Design review of a minibinder against a phage tail assembly protein

The site on this phage tail assembly protein, from an Anaerolineales bacterium, mixes nonpolar and charged side chains across helices and neighboring loops. A binder has to shield the nonpolar surface from water without burying an unpaired charge or crowding either backbone. All structures and changes in binding described here were computed, and none was confirmed by measurement.

Target sequence, possibly one domain of the protein: MHQEYEFQLPCGFYDELGQLHQFGRMRLATALDEMESLTNAQQQGNLNLLPALLLSRVITQLGPFAGVDGYMLQQLYAADVAYLSDLYLRLNSPENLQLQTTCPQCQVSYQVEVISR

Starting binder, 75 residues: NEEERERKFRELRRELEEAFEAFREKSRSESLVSMAASPIDYLMALMRAGDPREFEYAYGAGQRLLRYLRRRAAQ

The starting design had no reliably predicted position on the target, so its residues had no dependable contacts. Each variant was made from the best design so far and compared with it.

The first variant put Met35→Phe in the binder's second helix. Predicted binding was impaired. A rigid ring had replaced a flexible chain, but the binder's placement remained too uncertain to show why that mattered.

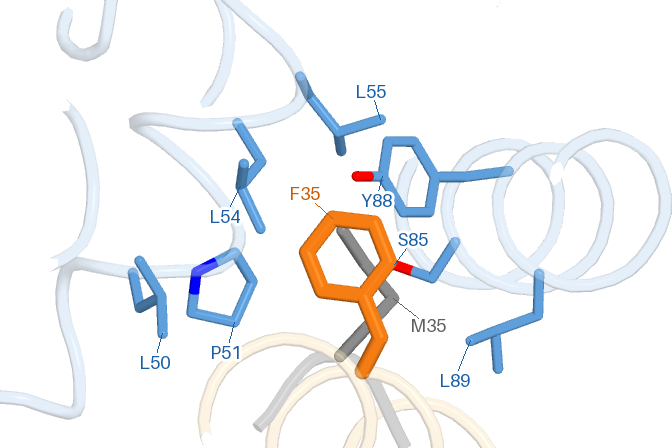
Met35→Phe with target Pro51, Leu54 and Tyr88; close-ups show the old side chain in gray, the new one in orange and target residues in blue. Here and below, any dashes link polar atoms that lie close in one sampled model; the text follows the consensus of the predictions, so the two can differ.

Met35→Ile was paired with Tyr57→Phe in the third helix. This variant was expected to bind less avidly than the start. It added a branch near the backbone and removed a hydroxyl, and with no settled pose neither edit could be blamed.

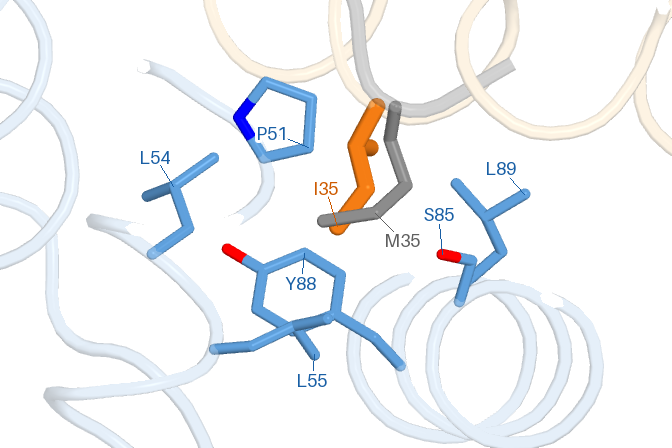
Met35→Ile with target Pro51, Leu54 and Tyr88.

Ser31→Tyr exchanged a small polar residue in the second helix for a large aromatic one. As modeled, it appeared to impair binding. No trustworthy contacts emerged to explain the loss.

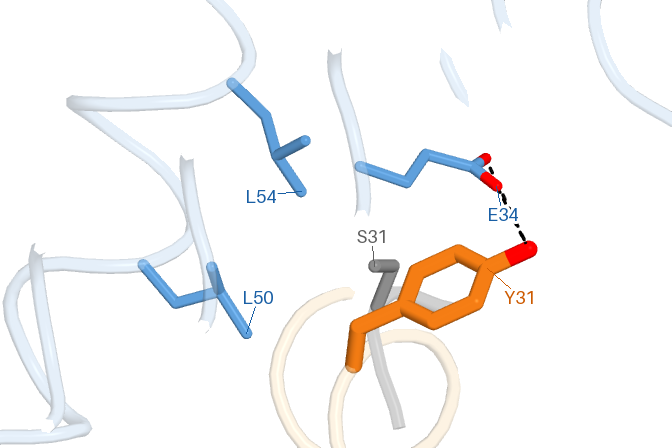
Ser31→Tyr with target Glu34, Leu50 and Leu54.

Ala36→Met in the second helix came with Arg72→Lys in the third. The pair was predicted to be detrimental. Lysine kept the charge while offering fewer hydrogen-bond donors, but the docking stayed unresolved and the two effects could not be separated.

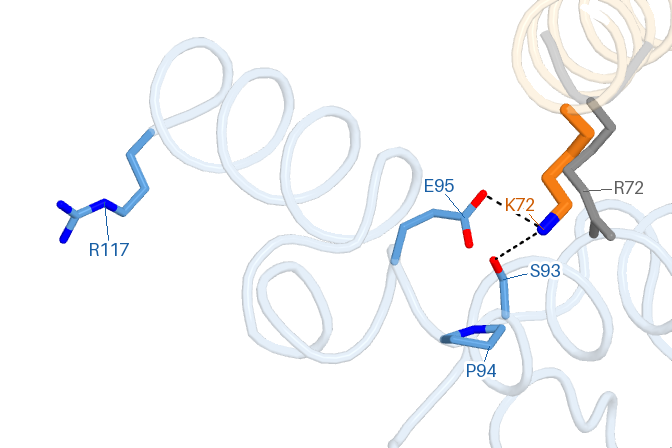
Arg72→Lys with target Ser93, Glu95 and Arg117.

Met35→Tyr introduced a ring with a polar tip. Checked in silico, it looked like a downgrade. The binder again found no definite position, and tyrosine's similarity to phenylalanine in outcome suggested that the hydroxyl was not the only problem.

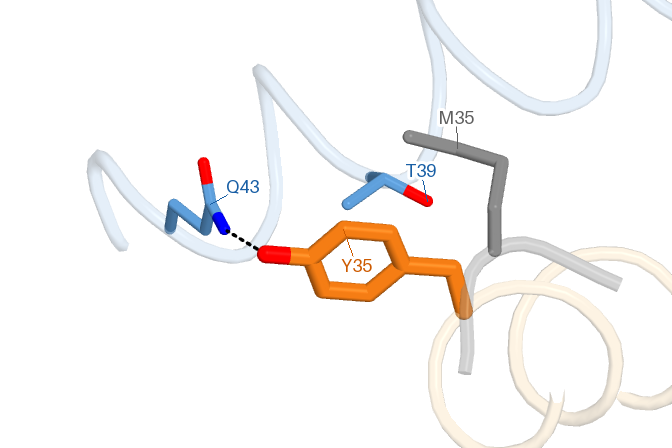
Met35→Tyr with target Thr39 and Gln43, the old binder laid onto the new pose.

Ala36→Leu enlarged a small nonpolar side chain. The change hurt computed binding. Leucine generally suits a helix, and the uncertain complex offered no explanation.

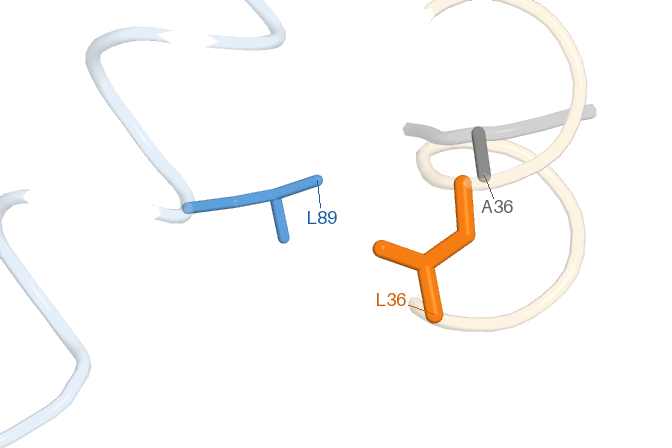
Ala36→Leu with target Leu89.

Ser31→Ile replaced the hydroxyl-bearing side chain with a branched hydrocarbon. Binding-wise, the variant was predicted to be impaired. Its contacts were undetermined, but both larger residues tried here had now fallen behind serine.

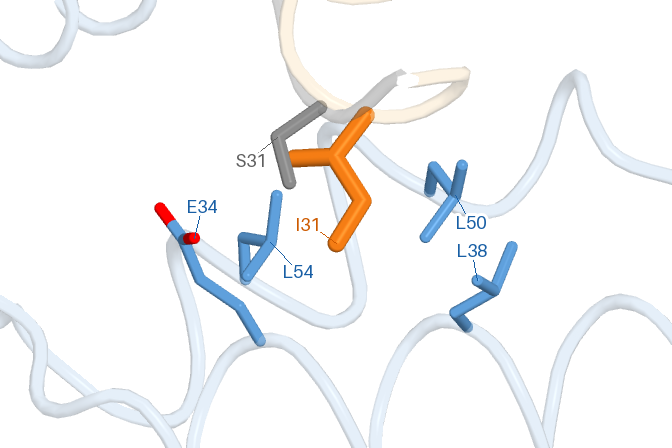
Ser31→Ile with target Glu34, Leu38, Leu50 and Leu54.

Met35→Ile returned alongside Pro39→Lys, also in the second helix. The variant was expected to hold the target less tightly than the start. Lysine restored a backbone NH and added a positive charge, but no stable placement followed and its own effect remained unknown.

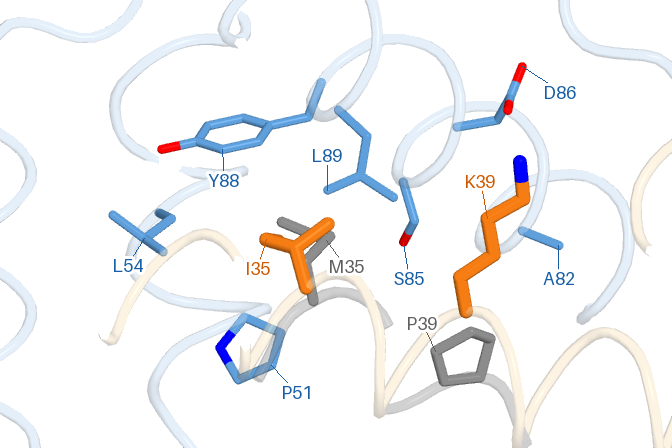
Met35→Ile and Pro39→Lys with target Pro51, Ala82, Asp86 and Tyr88.

Met35→Val shortened the side chain and branched it. In the model, this appeared to weaken binding. The pose was still in doubt, although losses with both rings and valine hinted that methionine's length and flexibility were useful.

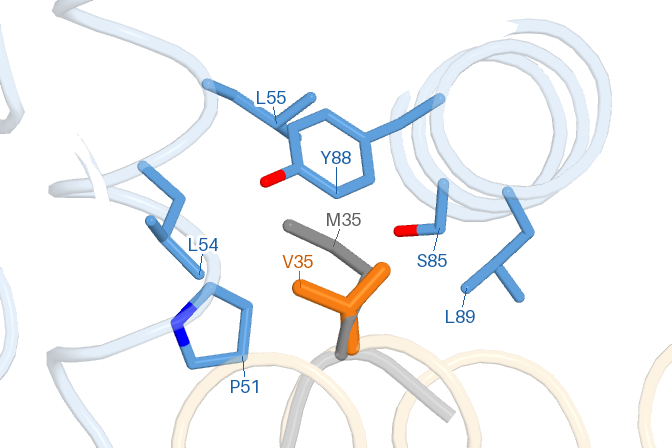
Met35→Val with target Pro51, Leu54 and Leu55.

Ala36→Trp and Leu46→Phe added two aromatic groups to the second helix. Together they were computed to be detrimental. The extra bulk did not anchor the binder, and neither edit's share of the loss was clear.

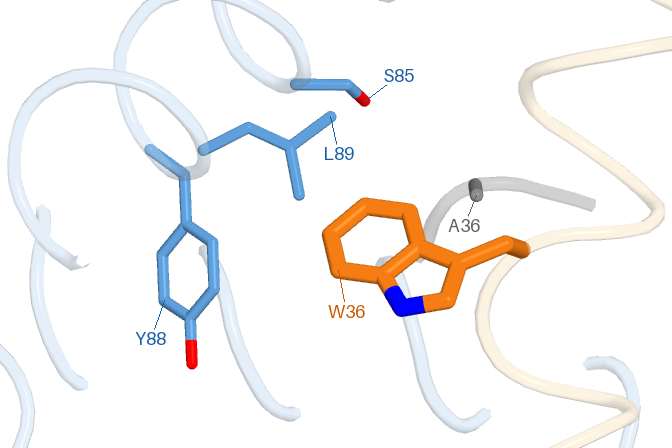
Ala36→Trp with target Ser85, Tyr88 and Leu89.

Met35→His and Leu43→Ala made the same helix less hydrophobic. In silico, the combination looked like a step down. Lost nonpolar surface was a possible cause, though there were no reliable contacts to support it.

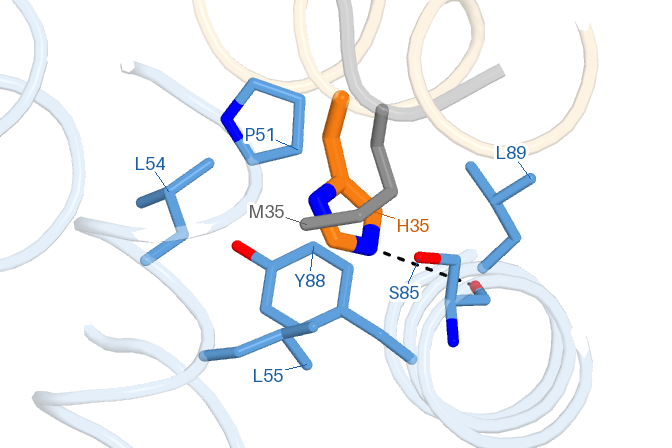
Met35→His with target Leu54, Ser85 and Tyr88.

Arg71→Glu reversed a charge in the third helix, and Gln75→Tyr placed a ring at the binder's C-terminus. The pair was roughly neutral for predicted binding. The placement stayed uncertain, and the starting design remained the best design so far.

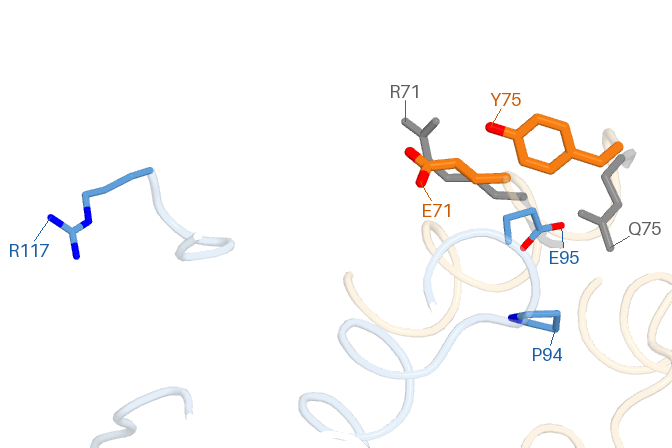
Arg71→Glu and Gln75→Tyr with target Pro94, Glu95 and Arg117.

Ser34→Ala and Pro39→Leu changed two second-helix residues that had no established partners. Predicted binding was greatly improved, and the binder now took a well-defined position. Ala34 lay against target Leu50 and Pro51, while Leu39 met target Ala82, Ser85 and Asp86. Alanine plausibly suited its nonpolar neighbors better than serine, and leucine could both cover target surface and supply the helical backbone hydrogen bond that proline cannot. Neither edit was tested alone, so the credit belonged to the pair. Both were carried forward.

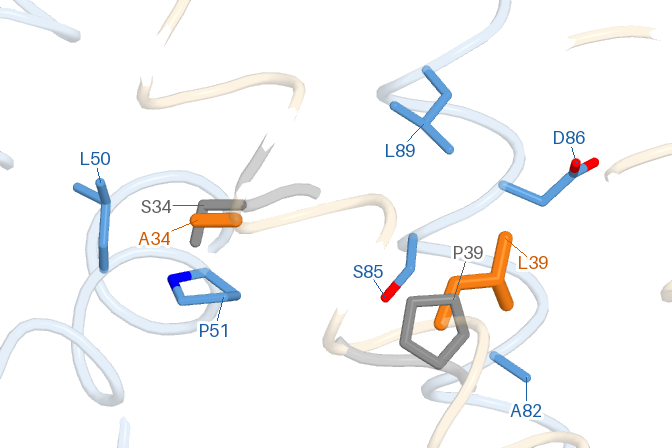
Ser34→Ala and Pro39→Leu with target Leu50, Pro51, Ala82, Ser85 and Asp86, the old binder laid onto the new pose.

On this background, Ser31→Ile was combined with Gly60→Leu. Ser31 had touched target Glu34 and Leu54, whereas Gly60, in the third helix, had no lasting contact with the target. The variant was expected to bind far less avidly than the best design so far. Ile31 kept those partners and added Leu50 and Tyr88, and Leu60 still made no consistent contact. However, binder Leu32 lost target Tyr88, Ala34 lost Pro51, and Ala36 lost Leu89. Isoleucine may have pushed the helix out of position, which would fit the earlier losses with larger residues at 31, but leucine at 60 could also have disturbed the binder's own fold. Neither edit was kept.

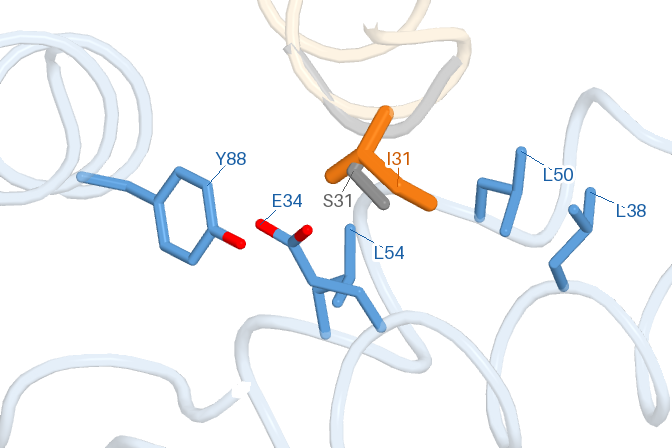
Ser31→Ile with target Glu34, Leu50, Leu54 and Tyr88.

Leu46→Tyr altered a second-helix residue that had rested on target Ala78 and Ala79. As modeled, it appeared to impair binding severely. Tyr46 retained only Ala79. Two alanines offer a small nonpolar surface, which probably fitted leucine better than a long, rigid ring with a hydroxyl. The earlier paired loss involving phenylalanine here was consistent with that reading. Leucine stayed.

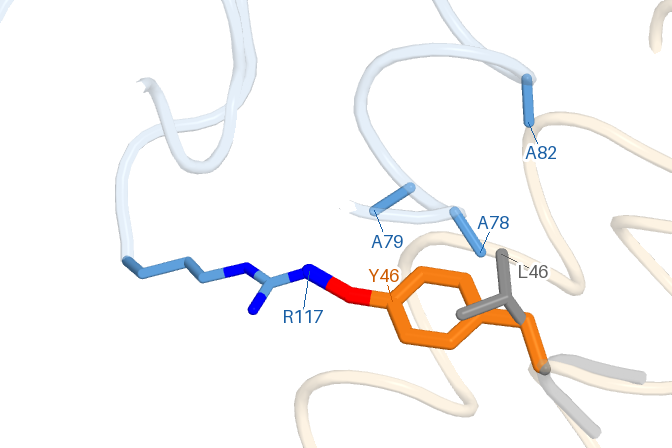
Leu46→Tyr with target Ala78, Ala79 and Ala82.

Tyr42→Ile changed the residue one helical turn earlier, which had touched target Ala78 and Val81. The edit was predicted to be beneficial. Ile42 kept both contacts and gained Ala82, although binder Gln75 lost its hydrogen bond to target Glu95. The compact branched side chain probably fitted these small nonpolar residues more closely, enough to outweigh that loss. The edit was retained.

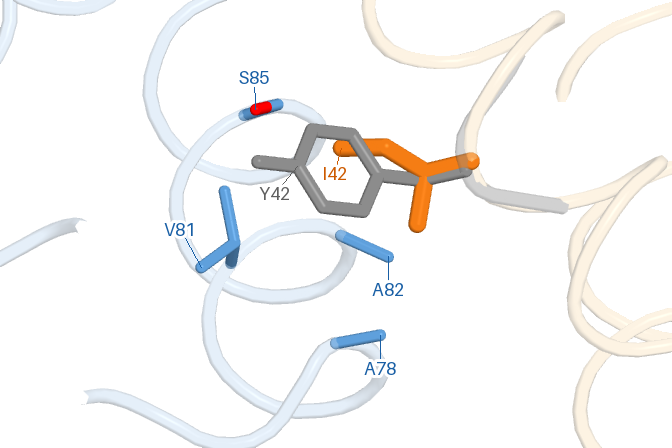
Tyr42→Ile with target Ala78, Val81 and Ala82.

The best design overall carried Ser34→Ala, Pro39→Leu and Tyr42→Ile. It had a confidently modeled interface and was predicted to bind far better than the start.

Final binder: NEEERERKFRELRRELEEAFEAFREKSRSESLVAMAASLIDILMALMRAGDPREFEYAYGAGQRLLRYLRRRAAQ

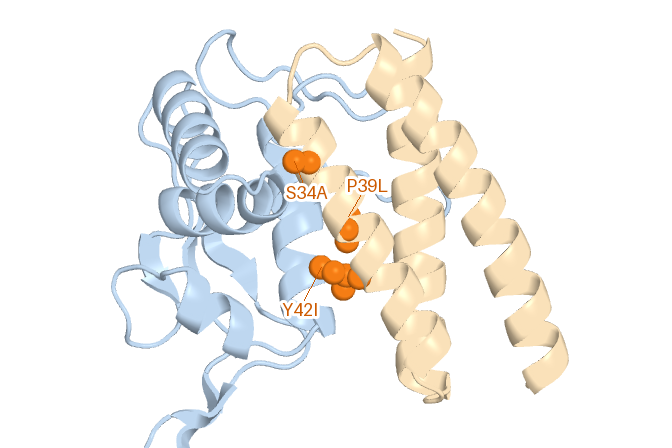
The whole final complex, with the target in pale blue, the binder in pale orange and the side chains that differ from the start as orange spheres.

For this target, the predictions favored a binder whose second helix presents mostly aliphatic side chains. Met35 was central, reaching target Pro51, Leu54, Leu55, Ser85, Tyr88 and Leu89. Every variant that replaced it fared worse, though all were made before the pose settled. Around it, small residues were favored: Ser31 against target Glu34 and Leu54, Ala34 against Leu50 and Pro51, and Ala36 against Leu89. Binder Leu32 and Ser38, never varied, contacted Tyr88 and Leu89, and Pro51, respectively. Farther along, Leu39, Ile42 and Leu46 supplied medium-sized nonpolar side chains to the target helix running from Ala78 to Asp86.

The binder's third helix added hydrogen bonds from Tyr57 to the backbone of target Ala79 and from Arg72 to Ser93, while Tyr68 lay against Leu89 and Ser93. Their individual worth was not isolated, and a possible repulsion between binder Arg64 and target Arg90 went untested. The predictions favored keeping methionine at 35 and the Ala34 and Leu39 pair, and avoiding larger side chains at 31 and 36 and tyrosine at 42 or 46.